Side-chain substitutions in a minibinder against a DUF2218 protein

The target is a DUF2218 domain-containing protein from Phenylobacterium sp.

Target sequence: MRSSSTIVTDHSHLYMAQLCHHFVDGAVAVLRDREGRIAFEAGEVYLRSSPVTLMILAQAPEPEALSVLEQTVEDQLRRLAEREPDLDVEWRRAPQPVDARP

Starting minibinder: SSRKKLLEVFDIAMMAVFGGDEEAFEALKNAKLSKNQLKFIVDNFSEFASEYEEEAEEVAKSKDYDPEEYQSAQRKVKRIGEAISILKKANQ

Backbone model:
């Protein structure tokens, strides 16, 4: 299951780097120029930055695990973004395949 | 709002390209964008494609060449091209 959030901010690269640094505790966090990846127990988070957007793609096997990733990353982003308390963080879940069972 | 629509389509494109979600590609066919919104998404994803093209070139020159790493970068370039084509067609 996948979820995506695209966040408008002028600090996208900084926030991406800080998120990757915060979550590196034995799980692999890979940071490159404009992309990052964080392996959590519950699943995986992929990040990209542009000059005006931070893009976050979360993936997990189950809806509850995906919600944990979304909340974990969003909570930390909001702590990092004290100067932007009104950041618009909205998650959009990928459409379910036809063969997926509720 | 105009910004909400832009971010919604941007997220669908992210899931199509980086998630490989066929349903997300299908959803892009119905995305209606202004000229400025279309340009914003196309410019960003074109830059992503350029980065993956460069990555593929670097991998191909590596002494420890990994075919899967090369193919992964090329798949992203191809998916980005498909997403851009779909969005342009939907907003002719």

All structures here are computed, and the effect of each substitution is inferred from a predicted interface rather than measured.

The first variant, M14→F + K76→Y, is predicted to be strongly beneficial. In the binder's first helix, M14 rests only against target M55, whereas F14 also reaches Y46, R48 and L57. A broad, rigid ring plausibly covers this part of the target's strands better than a slender methionine. Position 76, in the fourth helix, goes from no lasting contact to grazing target R37. The pair becomes the baseline, although this comparison cannot divide the credit.

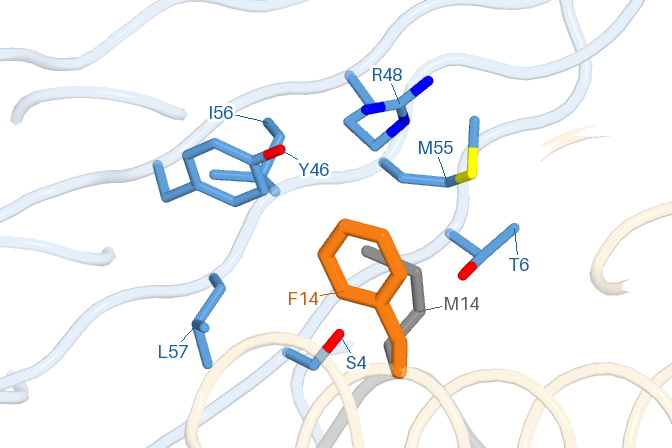
M14→F, with the old side chain in gray, the new one in orange and target residues, including Y46, R48, M55 and L57, in blue. Each close-up shows one of several predicted models, with close polar atoms joined by dashes; only those that persist from model to model count as bonds in the text.

A73→L is predicted to be strongly deleterious. Neither residue at this fourth-helix position engages the target, and the contacts do not explain the loss. Leucine may crowd the binder's own fold. The baseline keeps alanine.

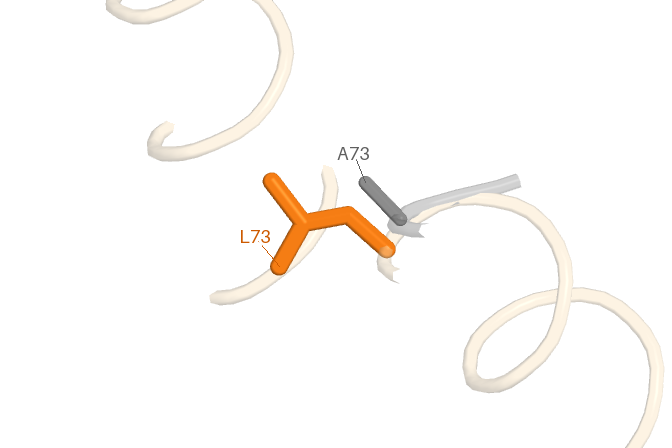
A73→L, with no target residue close enough to be drawn.

For Y52→D, in the third helix, the prediction is beneficial. The tyrosine's hydrogen bond to target R48 gives way to a salt bridge with the same arginine, suggesting that a complementary charge is worth more here than aromatic bulk. Nearby, binder F14 extends to target I56, and binder F45 meets target M55. D52 joins the baseline.

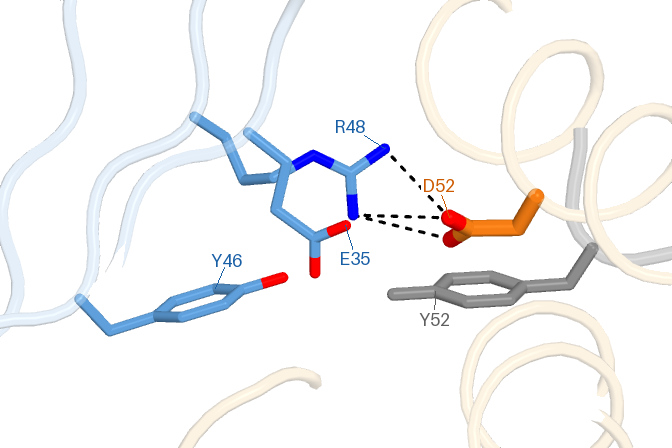
Y52→D beside target E35, Y46 and R48.

Together, M15→Y + E51→K are predicted to be deleterious. First-helix M15 lies against target S3, S4 and A94. Tyrosine leaves S3 but reaches R2 and L57, and hydrogen-bonds to S4 and the backbone of R92 and A94. Meanwhile, binder D11 loses part of its hold on target S4 and S5. In the third helix, K51 trades the glutamate's salt bridges with target R34 and R48 for one with D33. Either the disturbance of D11 or a positive charge beside arginines could outweigh the new bonds. Neither substitution is kept.

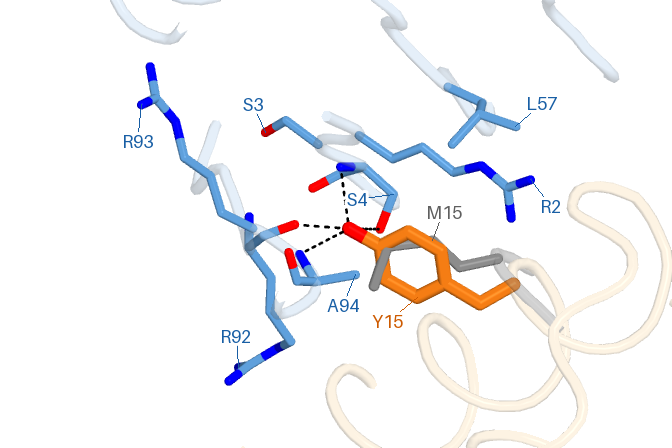
M15→Y among target R2, S3, S4, L57, R92 and A94.

Y76→Q is predicted to be neutral. The tyrosine brushes target R37 and Y46, and glutamine is just as loosely placed near E35, Y46 and R48. Since the ring is dispensable, F14 looks the likelier source of the first variant's gain. Y76 stays in the baseline.

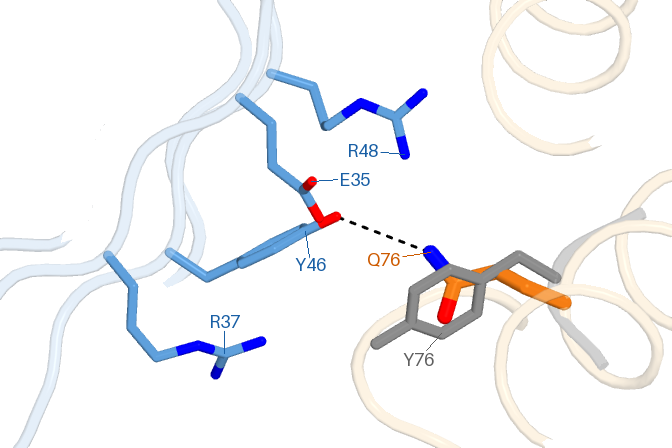
Y76→Q near target E35, R37, Y46 and R48.

The combination L7→P + F14→Y is predicted to be strongly deleterious. Position 7 loses its contact with target T6, and Y14 retains only M55, giving up Y46, R48, I56 and L57. Proline lacks the amide hydrogen that a helix needs and may distort the first helix, while the tyrosine hydroxyl may fit poorly in a largely nonpolar site. Either could account for the result, and both are discarded.

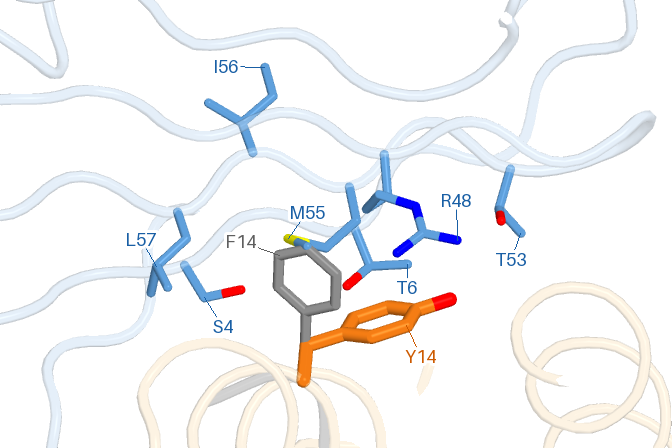
F14→Y with target R48, M55, I56 and L57 among the surrounding residues.

With E8→M + F48→Y, the predicted effect is deleterious. First-helix position 8 leans on target R92 before and after. In the third helix, F48 lies across target R48, S49 and M55, and its backbone hydrogen-bonds to R48. Tyrosine keeps only the packing against R48. The contacts point toward the added hydroxyl displacing the ring, though the two substitutions are not separated. The baseline is unchanged.

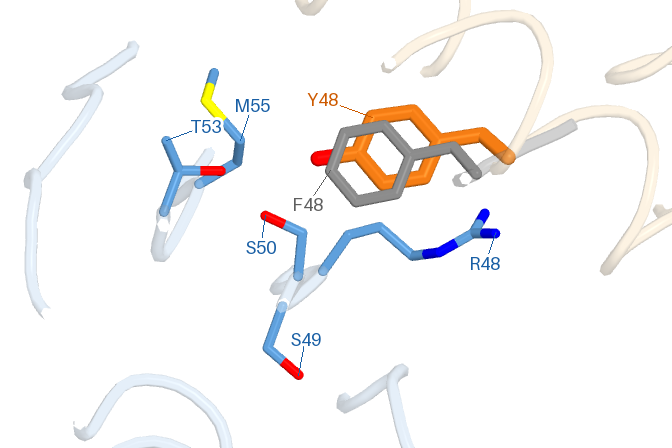
F48→Y beside target R48, S49 and M55.

M15→I is predicted to be beneficial. Isoleucine preserves the methionine's contacts with target S3, S4 and A94 and adds R2. A compact, branched side chain may fit well where the two ends of the target chain run together, and unlike the variant containing Y15, this one leaves binder D11 undisturbed. The gain comes despite binder F14 losing target I56 and binder F45 losing target M55, so those contacts appear secondary. I15 is carried forward.

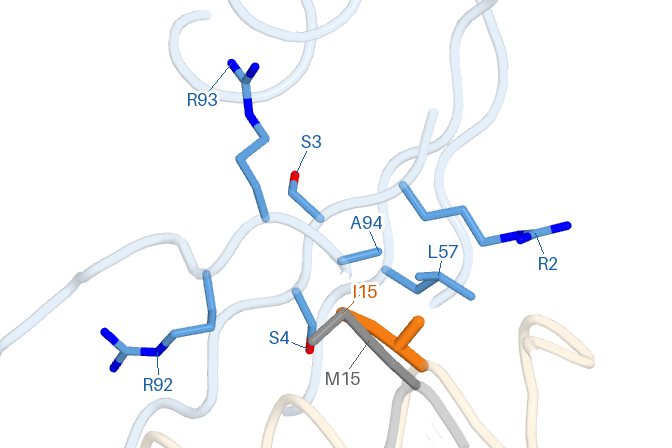
M15→I among target R2, S3, S4 and A94.

In the second helix, E23→N gives a neutral prediction. Both side chains lie against P95 and P97 in the target's tail. Prolines offer no partner for a charge, which may be why removing it matters little. E23 is retained.

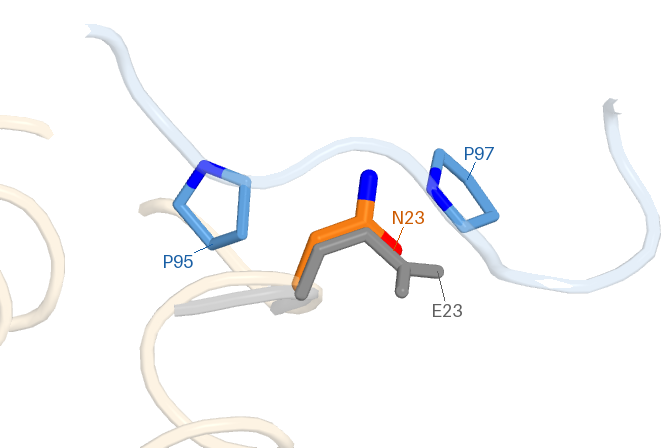
E23→N against target P95 and P97.

Q92→S, at the binder's C-terminus, is predicted to be neutral. Neither residue stays in touch with the target. A salt bridge appears elsewhere, between binder E69 and target R32, without evident benefit, and the substitution is not adopted.

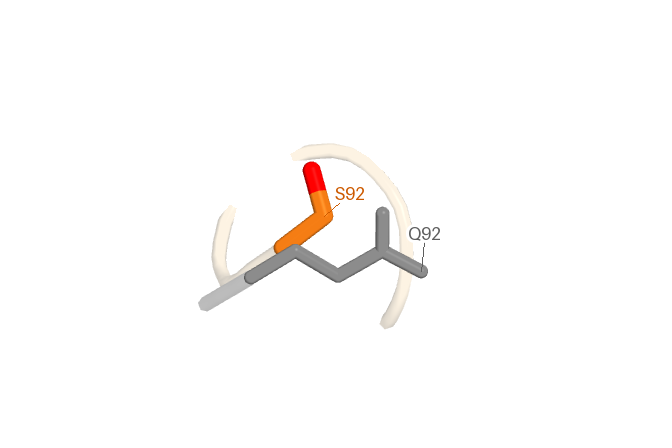
Q92→S, with no target residue within drawing range.

The prediction for E51→G is neutral. Glycine gives up the salt bridges to target R34 and R48, but binder E47, a helical turn away, now pairs with R34 and touches target P51, and may compensate. The result suggests that the loss of these bridges alone does not explain the earlier M15→Y + E51→K outcome. The baseline keeps E51.

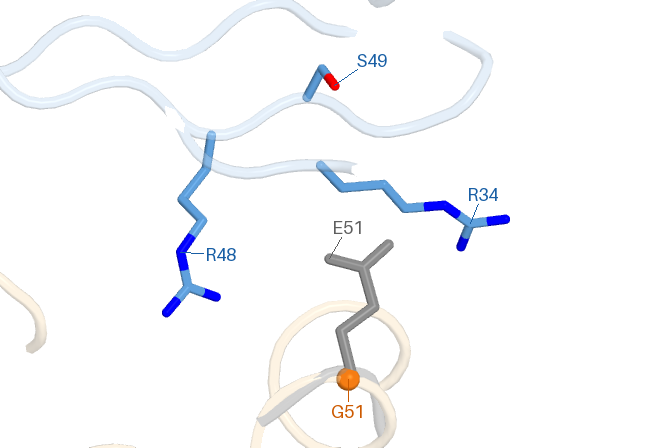
E51→G near target R34, R48 and S49.

Reversing a charge with E8→K is predicted to be neutral. Lysine rests against target R92 as glutamate does, so the contact probably depends little on charge. This tolerance strengthens the suspicion that F48→Y is the costly half of E8→M + F48→Y. E8 remains.

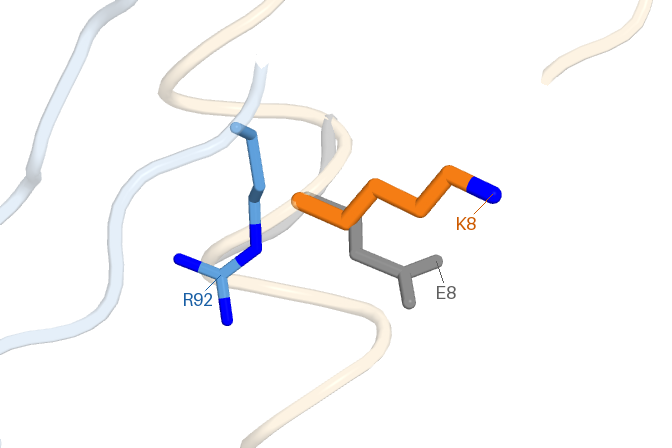
E8→K beside target R92.

D11→L is predicted to be strongly deleterious. From the first helix, the aspartate hydrogen-bonds to target S4 and T6 and to the backbone of S5 and T6, and forms a salt bridge with R92. Leucine is similar in size but can make none of these bonds, and the model can no longer place the binder reliably. The carboxylate appears to anchor the interface, and it stays.

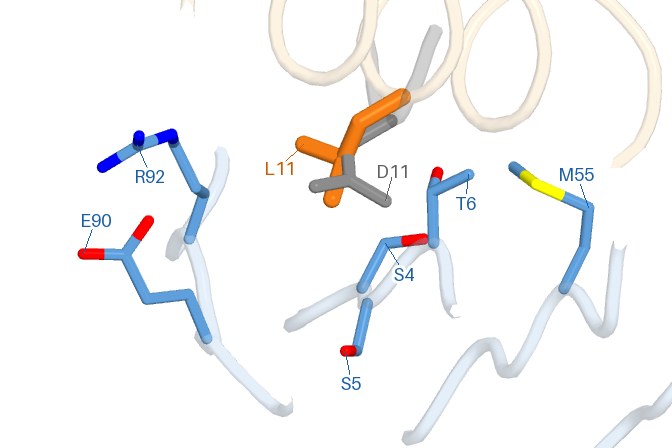
D11→L among target S4, S5, T6 and R92.

Shortening a side chain with E23→D has a neutral predicted effect. Aspartate touches target P95 and P97 just as glutamate and asparagine do, so neither length nor charge seems critical among these residues. The baseline is unchanged.

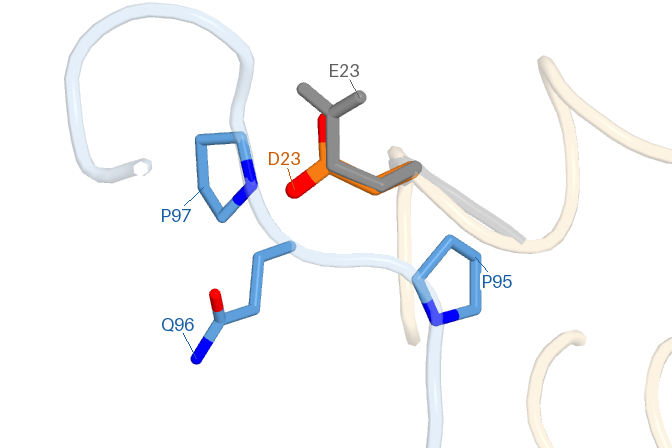
E23→D alongside target P95, Q96 and P97.

F10→L + E69→R is predicted to be beneficial. In the first helix, leucine keeps the phenylalanine's contacts with target T6 and M55 but lets go of T53. Binder F14 regains target I56, binder F45 regains target M55, and binder E47 meets target P51. The smaller residue may let its neighbors settle more closely. Fourth-helix position 69 has no persistent target contact before or after, but an indirect contribution cannot be excluded. Both substitutions enter the baseline.

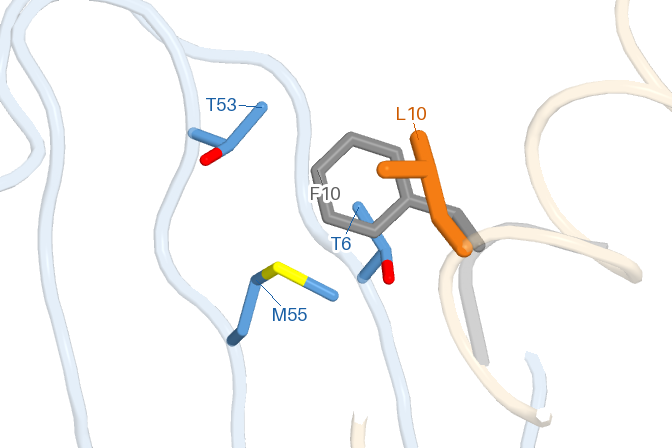
F10→L beside target T6, T53 and M55.

Y76→L is predicted to be neutral. In this baseline the tyrosine hydrogen-bonds to target R37, whereas leucine only skims R48. That peripheral bond seems to add little, in keeping with the glutamine result. Y76 is left in place.

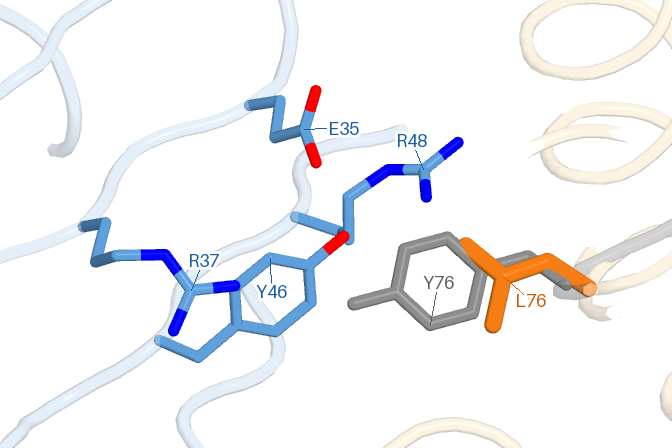
Y76→L near target E35, R37, Y46 and R48.

For K4→Y + N44→I, the predicted outcome is neutral. Near the start of the first helix, lysine and tyrosine both lie at the fringe of target E90 and R92. Third-helix N44 hydrogen-bonds to target S50 and T53, while isoleucine makes only glancing contact with these and M55. The bonds may be worth little more than the water they displace, although opposing effects of the two substitutions could also cancel. Neither is kept.

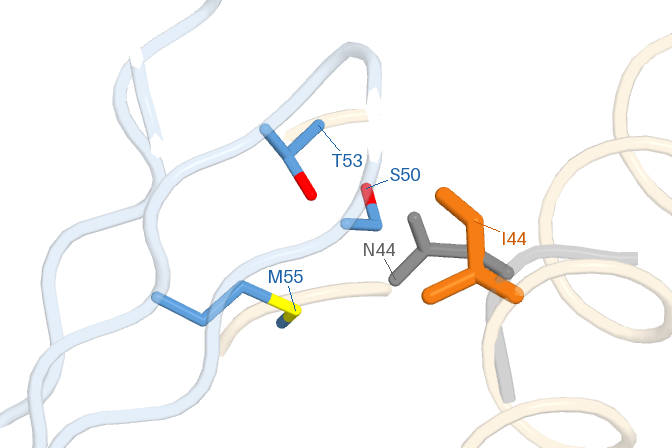
N44→I near target S50, T53 and M55.

Trimming the first-helix arginine with R3→A is predicted to be neutral. Arginine reaches target V8 and D88 only marginally, and alanine does not reach them, so there is apparently little to lose. R3 is retained.

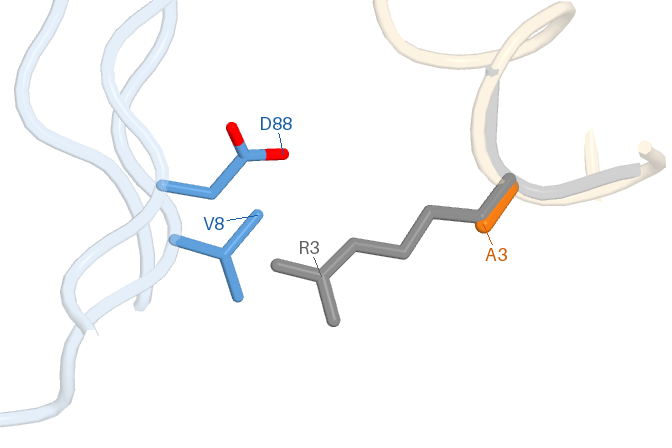
R3→A near target V8 and D88.

The best design overall carries F10→L + M14→F + M15→I + Y52→D + E69→R + K76→Y. It is predicted to be a large improvement on the starting minibinder, and its interface is modelled with confidence.

Final sequence: SSRKKLLEVLDIAFIAVFGGDEEAFEALKNAKLSKNQLKFIVDNFSEFASEDEEEAEEVAKSKDYDPERYQSAQRYVKRIGEAISILKKANQ

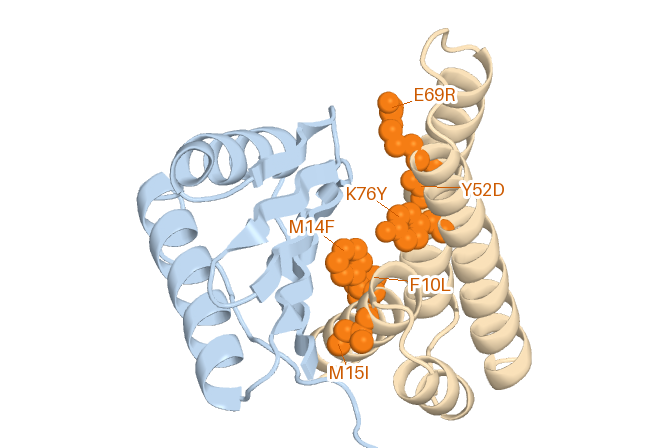
The whole final complex, with the target in pale blue, the binder in pale orange and side chains that differ from the start as orange spheres.

The predictions favor a binder that lays its first and third helices across the target's strands, joining a polar anchor to a nonpolar patch. The anchor is binder D11, whose carboxylate meets target S4, S5, T6 and R92. The patch centers on target M55 and is covered in the best design by binder L10, F14, F45 and F48, with F18 alongside on target Y46 and R48. Phenylalanine is favored at binder positions 14 and 48 and leucine at 10, though each was tested only with a second substitution. Single substitutions support isoleucine at binder position 15, against target R2 to S4 and A94, and aspartate at 52, paired with target R48.

The rim is more permissive. Binder positions 3, 8, 23, 51, 76 and 92 each accept another residue with little predicted change, even where a salt bridge or hydrogen bond is lost. The predictions argue most directly against leucine at binder positions 11 and 73. Paired substitutions also counsel caution with proline at 7, tyrosine at 14, 15 or 48, and lysine at 51, where it would face the target's arginines.